# Mutating a nanobody against an LprI-domain protein

The target is the lysozyme inhibitor LprI N-terminal domain-containing protein from Marinobacterium.

Target sequence: MTVRQGSAAACLMFSLTLAGCQTLSLPFGDSAPKAEPEVAVSAAPESRPQARLTKATLPASADLNWEPKLDQPIAQLEAQMALEETQKAKNHTLSSIAYLWDTQLYLLFKDTLDYLPEAAQRREVEKQNLWLDQRAEAMTRAFLNDKDGEVARFAAGQAFIDETRKRIEELEKLRELVVIQ

Starting nanobody, numbered sequentially along the chain: QVQLVESGGGVVQPGRSLRLSCAASGSLSSFTIMGWYRQAPGKQRELVASITPRTGATNYADSVKGRFTISRDNSKNTMYLQMNSLKPEDTAVYYCYAARFSGGGIDFGDIEVYWGQGTQVTVSS

Structure prediction before any mutation:
């Protein structure tokens, strides 16, 4: 939350509204200030064998004691959208909400890959790419469902969010399994 | 501007086959999704089949599964719909479509959808 919000968050929101920003790949999930995590390798004293086993089988990211949640910003944008009076304003706010859900999916997916052996990583990437096509089809179907311009765009955005949330739930289940805890 | 041109429609007896073609004026790989919709008189347009040009992944309406096969040839910029075991209820104007999502698909004002003019398929005895 710290400086990370500085510019980076604002840039993401601004870039999203400018439409020139793609789905931001994890631009700044790295080395946040909490990155001086008390967690870094510091498990050393209590368990060289056990800590070594734990550290040998888990990625360094497992020790990261920083996991921002986007629920509150999303809820704030949803409340803002409920008060907006034009479809264009609602579509603009929905695009920001969709970007936050997409960012959350991306971060979860990348984190999950850290726990997988390379062959499984490749399989999950292939599955995710196929899933991206499924989301695009759902958006297209929603867009084409006899709705007029701006209403059709809103429907596509809602389909984007709905599919993204379903996929997040699926990945959260996978994440629990690969963490083994 | 992308242009899509359908061909291959016609009048056939029940149980026979037709193959529809949709020629695109540009590369198919530039589209996120392509496919076919159909519209019978007095009915809403309905999805028949779709394909992702990049991967070849397909989707079908329940009413055509097992009878219709969608495919594409990226080297000819053409999408196909093989329609086997045609039934009178398949009678409709068939439209090919293609869509792409500029900006990664998040800016919903960047959804581009292109349609062909349609080709008539009539199944009657």
């Amino acid at each position: 939350m710290t400086v990370r919000q500085g510019s980076a968050a604002a840039c993401l929101m601004f870039s999203l509204t400018l439409a020139g920003c793609q789905t931001l790949s994890l631009p700044f999930g790295d080395s946040a200030p909490k990155a001086e995590p008390e967690v870094a390798v510091s498990a050393a004293p209590e368990s060289r064998p056990q800590a070594r086993l734990t550290k040998a089988t888990l990625p360094a990211s497992a020790d990261l004691n920083w996991e921002p949640k986007l629920d509150q910003p999303i809820a704030q944008l949803e409340a803002q959208m409920a008060l907006e009076e034009t479809q264009k304003a609602k579509n603009h706010t929905l695009s920001s909400i969709a970007y936050l859900w997409d960012t959350q999916l991306y971060l979860l997916f990348k984190d999950t890959l850290d726990y997988l052996p390379e062959a499984a990583q490749r399989r999950e990437v292939e599955k995710q790419n196929l899933w991206l096509d499924q989301r695009a089809e759902a958006m297209t179907r929603a867009f084409l469902n006899d709705k007029d311009g701006e209403v059709a765009r809103f429907a596509a955005g809602q389909a984007f969010i709905d599919e993204t949330r379903k996929r997040i739930e699926e990945l959260e289940k996978l994440r629990e399994l690969v963490v083994i805890q | 501007q992308v242009q899509l041109v359908e061909s291959g429609g016609g009048v056939v007896q029940p149980g026979r086959s037709l193959r529809l073609s949709c020629a695109a004026s540009g590369s198919l790989s530039s589209f996120t999704i392509m496919g076919w919709y159909r519209q019978a008189p007095g009915k809403q347009r309905e999805l028949v089949a779709s394909i992702t040009p990049r991967t070849g992944a397909t989707n079908y309406a329940d009413s055509v599964k097992g009878r219709f096969t969608i495919s594409r040839d990226n080297s000819k910029n053409t999408m196909y719909l093989q329609m086997n075991s045609l039934k009178p209820e398949d009678t409709a104007v068939y439209y090919c479509y293609a869509a792409r999502f500029s900006g990664g698909g998040i800016d919903f004002g960047d959804i581009e959808v292109y349609w062909g003019q349609g080709t008539q398929v009539t199944v009657s005895s």

All structures here were computed, and every verdict on binding is a prediction from a modelled interface rather than a measurement.

1. The first variant combined Ile33Val in CDR1, Ala57Arg in CDR2 and Ile106Pro in CDR3, and the modelled interface improved. Val33 moved from the target's Thr140 to Ala136 and Glu137. Where alanine had only grazed target Leu130, the longer Arg57 lay against Asp133 and hydrogen-bonded to Gln134. Pro106 kept its predecessor's contacts with target Tyr99 and Phe160, adding Ala98 and a backbone hydrogen bond to Ser95. Any of these could have helped, and all three passed into the new parent.

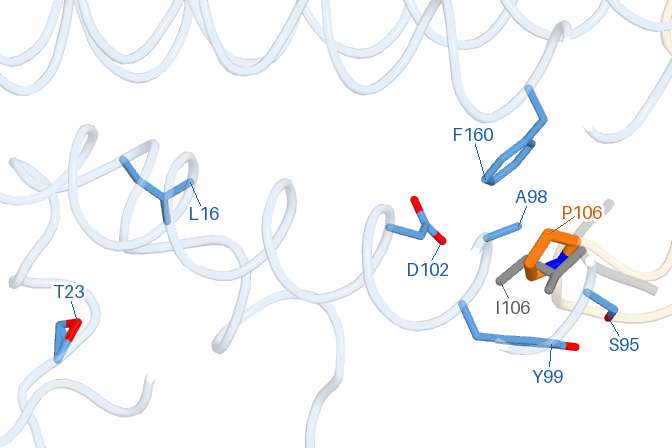
Ile106Pro beside target Ser95, Ala98, Tyr99 and Phe160, with the old side chain gray, the new one orange and target residues blue. Here and below, any dashes link polar atoms that lie close in one sampled model; some don't hold up in repeat predictions, and the text doesn't count them.

2. Asp107Asn and Gly109Asp, both in CDR3, had a neutral predicted effect, so the parent stayed. Position 107 remained at the fringe, brushing target Ser95. Asp109 hydrogen-bonded to target Arg153, but through the backbone, which does not require an acidic side chain.

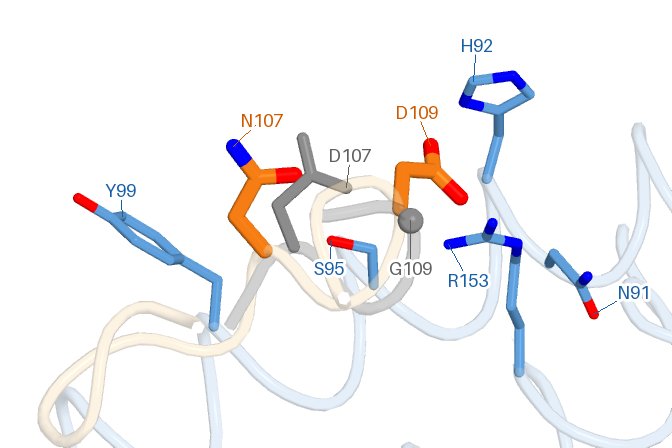
Gly109Asp and Asp107Asn near target Ser95, Tyr99 and Arg153.

3. With Pro106Gln and Asp107Met, the modelled interface held steady and the parent was kept. Gln106 lost the proline's hold on the target, while Met107 settled against Ser95, Ala98, Tyr99, Asp102 and Phe160. One nonpolar side chain seems to have stood in for another on the same patch.

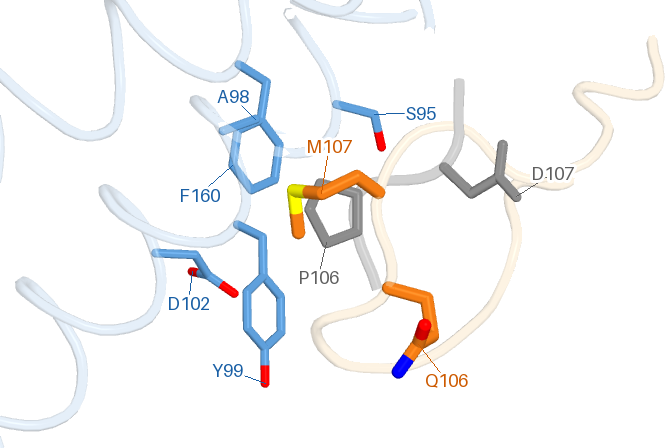
Asp107Met and Pro106Gln with target Ala98, Tyr99 and Phe160.

4. The predicted effect of Thr55Ser in CDR2 and Ala99Val in CDR3 was positive, making this variant the parent. Ser55 gave up packing against target Leu130 and Asp133 but preserved the hydrogen bond to Asp133. Val99 rested on target Thr140, which alanine had hardly reached. Filling that gap is a plausible explanation, though neither mutation was tested alone.

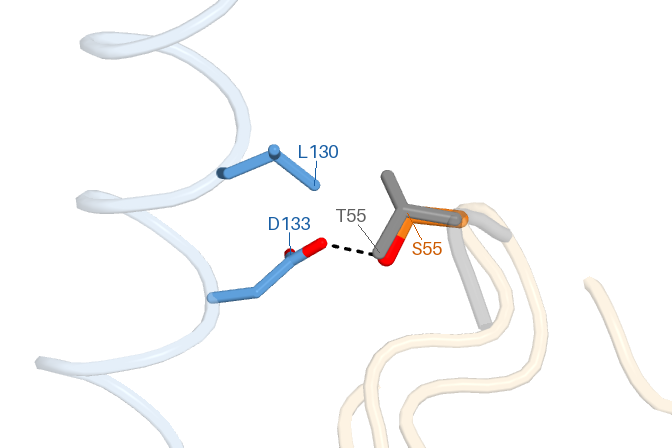
Thr55Ser next to target Leu130 and Asp133.

5. Val33Met in CDR1, with Ser50Phe and Arg54Tyr in CDR2, made the modelled interface deteriorate sharply, and the variant was dropped. Met33 and Phe50 both pressed on target Glu137, while Tyr54 found no stable partner. The binder's Asn59 lost its hydrogen bond to Glu137, and Leu47 and Arg57 lost packing against target Arg141 and Gln134. Two larger side chains may have crowded this stretch of helix.

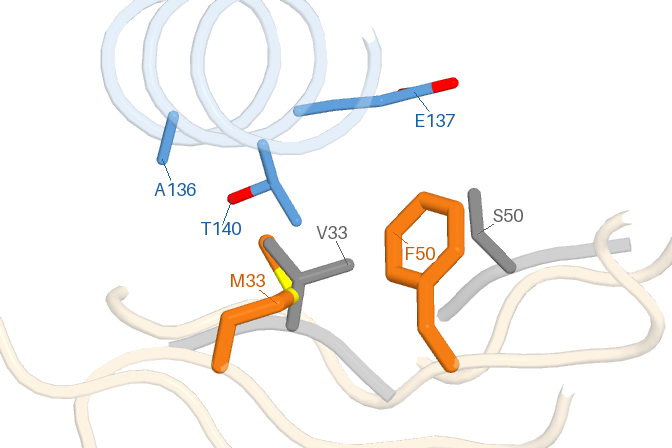
Val33Met and Ser50Phe facing target Ala136, Glu137 and Thr140.

6. Tyr97Arg and Val113Leu, at the two ends of CDR3, had a strongly negative predicted effect and were discarded. In the parent, both positions touched target Leu144, and Val113 also met Phe143. The variant could not be placed reliably, so its contacts are unknown. A charge beside this hydrophobic patch may have been costly, as may the longer leucine.

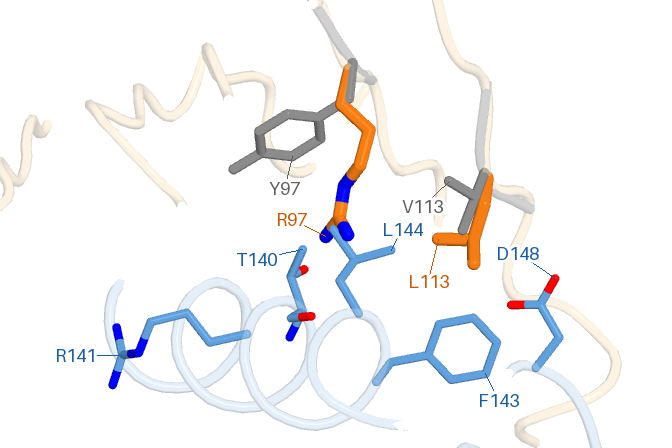
Val113Leu and Tyr97Arg, laid onto the parent's pose, near target Phe143 and Leu144.

7. After Val99Tyr and Gly109Leu in CDR3, the modelled interface deteriorated badly, leaving the parent in place. The binder's new tyrosine touched target Phe143 as well as Thr140, and Leu109 reached Asn91, His92 and Ser95, with a backbone hydrogen bond to Arg153. These added contacts do not explain the loss. The binder also shifted, perhaps to make room for the extra bulk.

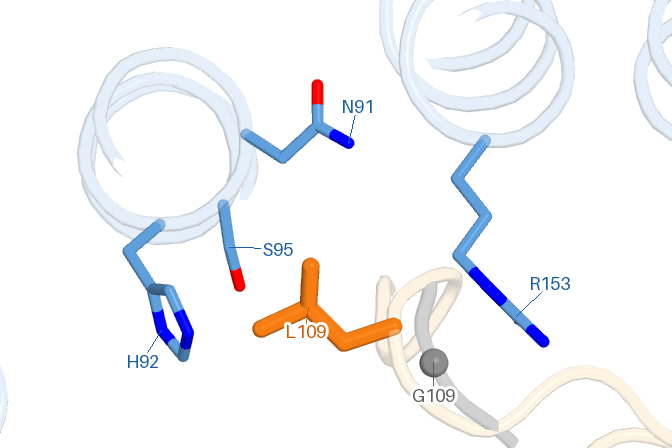
Gly109Leu among target Asn91, His92, Ser95 and Arg153.

8. Gly109Asn and Val113Gly were neutral in their predicted effect and were not kept. Asn109 touched target Asn91 and formed a backbone hydrogen bond to Arg153. Gly113 surrendered most of the valine's contact with target Phe143 and Leu144, although the binder's Val99 now reached Leu144. Elsewhere, Asn59 let go of target Glu137. Gains and losses apparently cancelled.

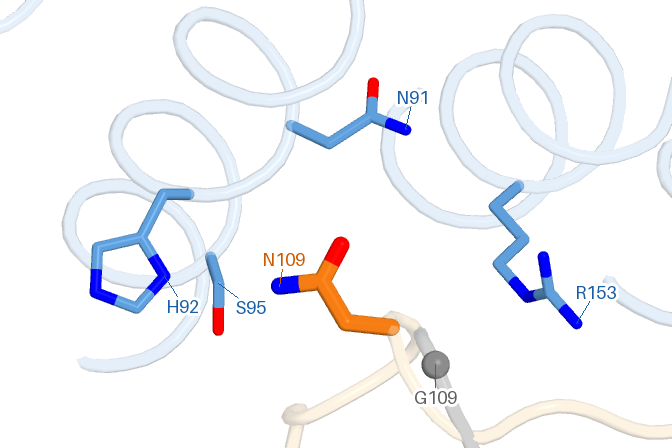
Gly109Asn with target Asn91, His92, Ser95 and Arg153.

9. Pairing Thr52Ile in CDR2 with Gly109Asp left the modelled interface about level, and the parent stood. Ile52 sat against target Asp133 just as threonine had. Asp109 lay near the like-charged target Glu150, and the binder's Asn59 lost Glu137, yet neither drawback showed in the overall result.

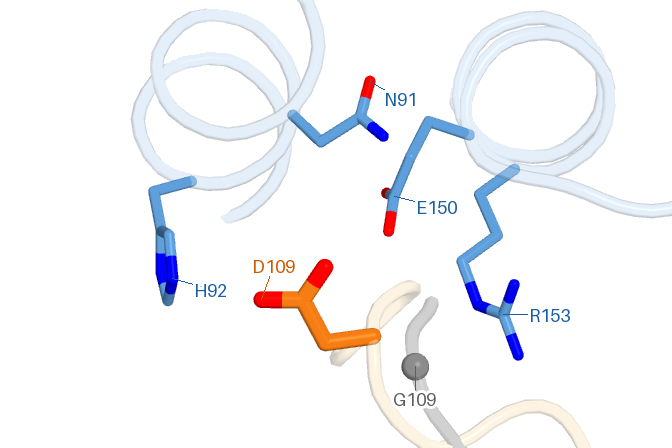
Gly109Asp near target Glu150 and Arg153.

10. The modelled interface improved with Ser50Pro in CDR2 and Phe108Met in CDR3, and this variant became the parent. Pro50 nestled against target Glu137, which serine had only skimmed. The flexible Met108 retained target Met139 and Arg153 and added Ala156, giving up Ser95, Gly157, Phe160 and a backbone hydrogen bond. As the binder shifted, Arg57 hydrogen-bonded to target Gln134, Val99 reached Leu144 and Pro106 reached Asp102, while Asn59 left Glu137. The benefit may lie in this overall reseating.

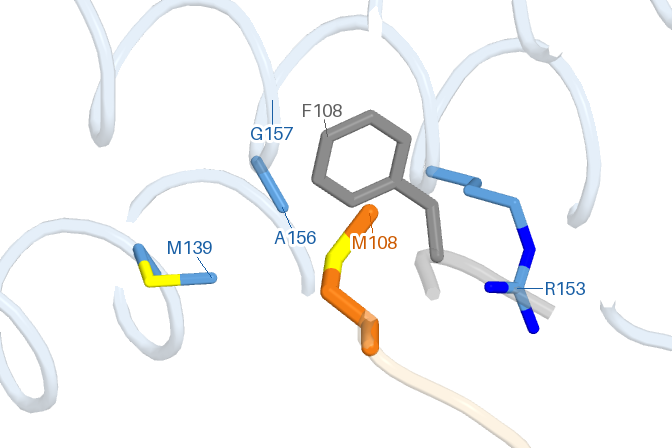
Phe108Met, with the old binder laid onto the new pose, beside target Met139, Arg153 and Ala156.

11. For Val33Leu, Ser55Lys and Phe101Thr, one in each CDR, the predicted effect was severely negative, and none was retained. No trustworthy binding position emerged. The parent's Val33 had fitted against target Ala136, Glu137 and Thr140, Ser55 had hydrogen-bonded to Asp133, and Phe101 had covered Met139. Crowding, a lost hydrogen bond or lost hydrophobic contact could each be responsible.

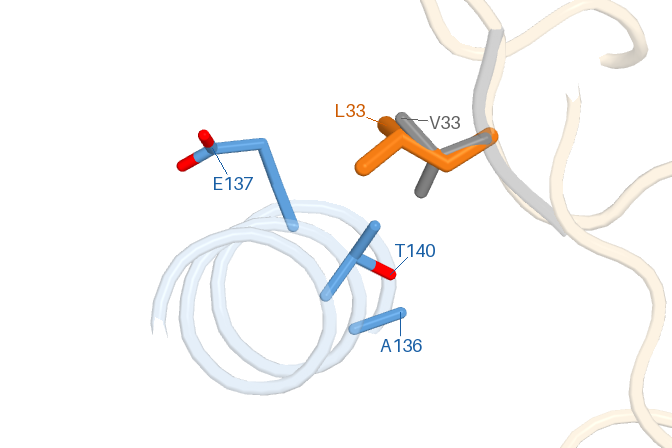
Val33Leu, laid onto the parent's pose, by target Ala136, Glu137 and Thr140.

12. Met34Ile in CDR1 and Gly109Asn had essentially no predicted effect, so the parent remained. Neither residue at position 34 engaged the target steadily. Asn109 traded the backbone hydrogen bond to target Arg153 for a hydrogen bond to His92. In the shifted pose, the binder's Asn59 regained Glu137 as Val33 lost it, and Leu47 replaced Tyr37 on target Leu144, suggesting an even exchange.

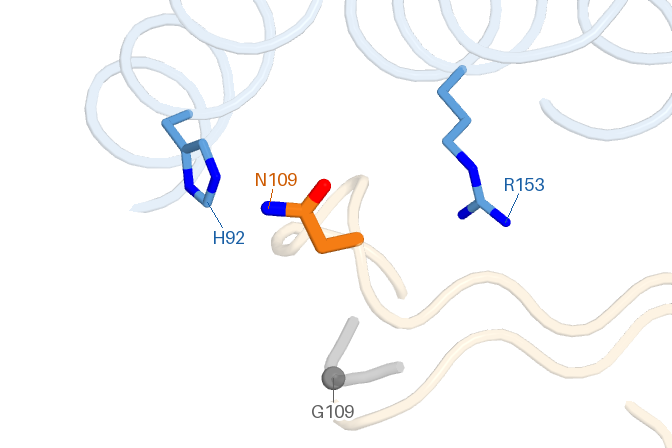
Gly109Asn, with the old binder laid onto the new pose, near target His92 and Arg153.

13. When Thr52Val accompanied Gly109Asn, the modelled interface deteriorated and the variant was set aside. Val52 touched target Glu137 as well as Asp133, but Asn109 made only glancing contacts, without glycine's backbone bond to Arg153. The binder moved, and although Met108 gained backbone hydrogen bonds, Val33 and Pro50 came off Glu137 and Val99 came off Leu144. That lost packing may have mattered more.

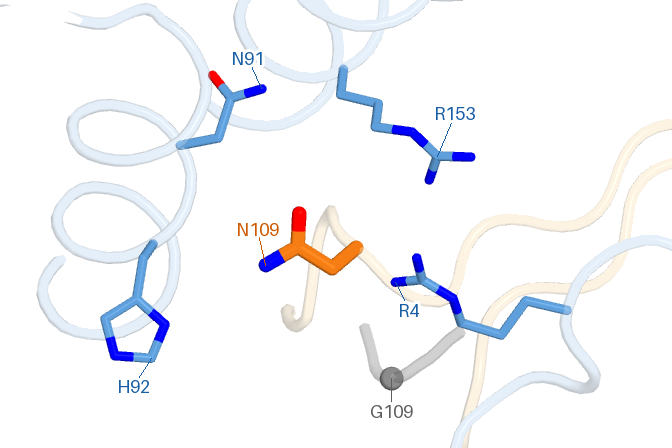
Gly109Asn, with the old binder laid onto the new pose, alongside target Asn91, His92 and Arg153.

14. Thr52Val with the reversion Met108Phe produced no clear change in the modelled interface, and the parent was retained. Val52 stayed on target Asp133. Phe108 kept target Met139 and Ala156 and swapped Arg153 for Gly157 and Phe160, while the binder's Asp107 gained hydrogen bonds to Tyr99 and Arg153 in a shifted pose. Either hydrophobic residue could apparently serve at 108, and valine at 52 was not always harmful.

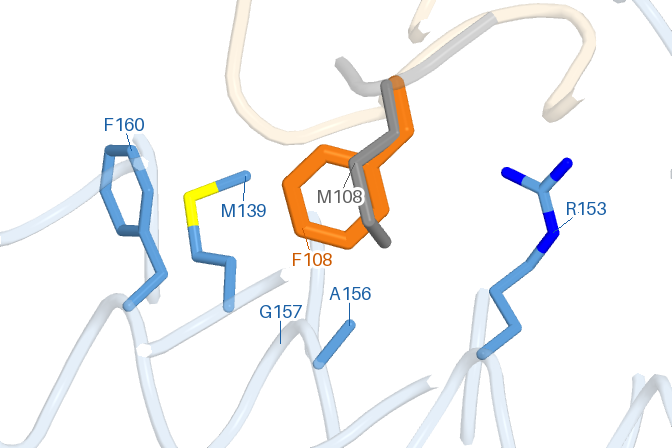
Met108Phe, with the old binder laid onto the new pose, among target Met139, Ala156, Gly157 and Phe160.

15. The predicted effect of Pro50Ser with Gly109Asn was negative, and both were dropped. Ser50 lost contact with target Glu137, and Asn109 merely brushed His92 and Arg153. The binder's Arg57 lost its packing on Asp133 and its hydrogen bond to Gln134, and Val99 left Leu144. This fits a role for Pro50 in seating the binder, but Asn109 could share the blame.

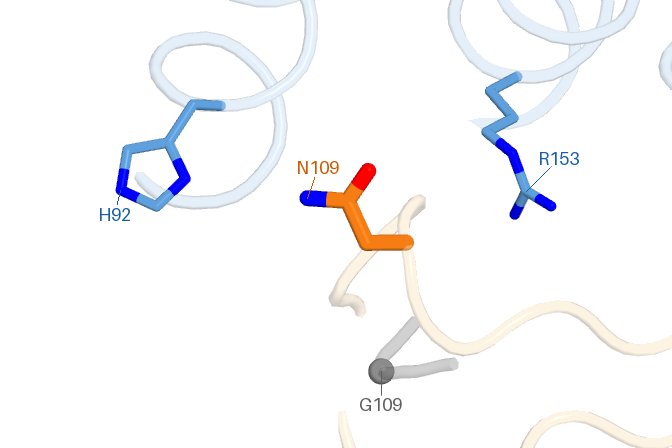
Gly109Asn, with the old binder laid onto the new pose, close to target His92 and Arg153.

16. Asp107Asn plus Met108Phe made the modelled interface deteriorate, so the parent stayed. Phe108 spread across target Ser95, Ala98, Met139, Gly157 and Phe160, with a backbone hydrogen bond to Arg153, but Asn107 no longer leaned on target Tyr99. Each substitution had appeared in a neutral variant, so the cost may depend on the combination or the parent.

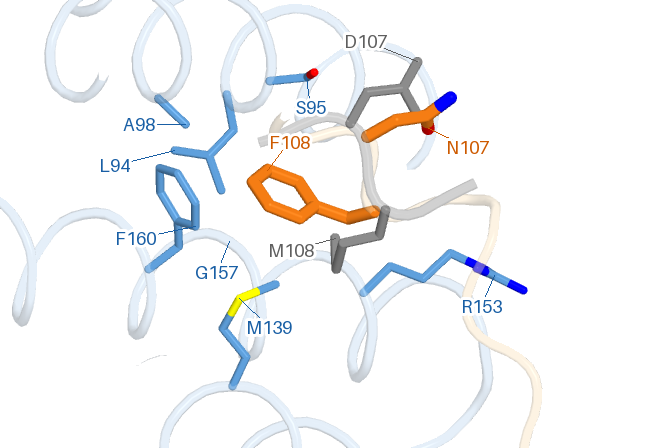
Met108Phe and Asp107Asn with target Ser95, Ala98, Met139 and Phe160.

17. Arg57Gln, Phe101Tyr and Met108Gln together had a negative predicted effect and were not adopted. Gln57 abandoned target Asp133 and Gln134 for Leu130. Tyr101 kept target Met139 and added hydrogen bonds to Thr140, but the polar Gln108 left Met139 and Ala156. The binder shifted, pulling Tyr37 and Val99 off target Leu144, which Leu47 now touched. The new hydrogen bonds seemingly did not repay the lost packing.

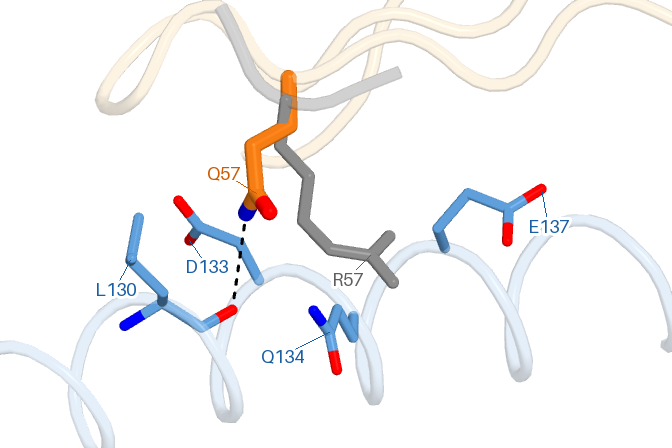
Arg57Gln beside target Leu130, Asp133 and Gln134.

The best design overall was variant 10, carrying Ile33Val, Ser50Pro, Thr55Ser, Ala57Arg, Ala99Val, Ile106Pro and Phe108Met. Its modelled interface was much improved over the start, though predicted with only moderate confidence.

Final nanobody: QVQLVESGGGVVQPGRSLRLSCAASGSLSSFTVMGWYRQAPGKQRELVAPITPRSGRTNYADSVKGRFTISRDNSKNTMYLQMNSLKPEDTAVYYCYAVRFSGGGPDMGDIEVYWGQGTQVTVSS

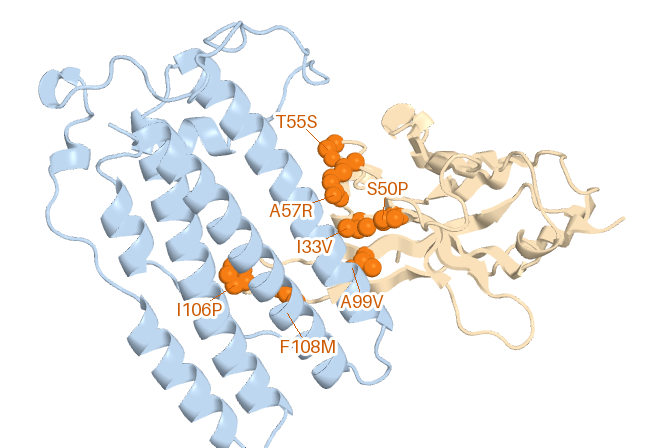
The final complex, with the target pale blue, the binder pale orange and the side chains that differ from the start as orange spheres.

The predictions favor a binder that covers this helical site mostly with nonpolar side chains. Target Phe143 and Leu144 are covered by the binder's Tyr37, Tyr97, Val99, Ile111, Val113 and Trp115. Target Met139 takes Phe101 and a methionine or phenylalanine at 108, while the Ala98, Tyr99 and Phe160 patch suits Pro106 or a methionine at 107.

Along target Ala136, Glu137 and Thr140, the models prefer compact residues: Val33, Pro50 and Val99. The polar edge suits a small hydroxyl at binder position 55 for Asp133 and an arginine at 57 for Asp133 and Gln134. Glycine at 109 suffices for the backbone hydrogen bond to target Arg153, and no variant replacing it came out ahead.

The predictions argue against extra bulk at binder positions 33, 50, 99 and 109, a charge at 97, and polar replacements at 101 or 108. Because mutations always came in groups, these cautions are inferences from combinations.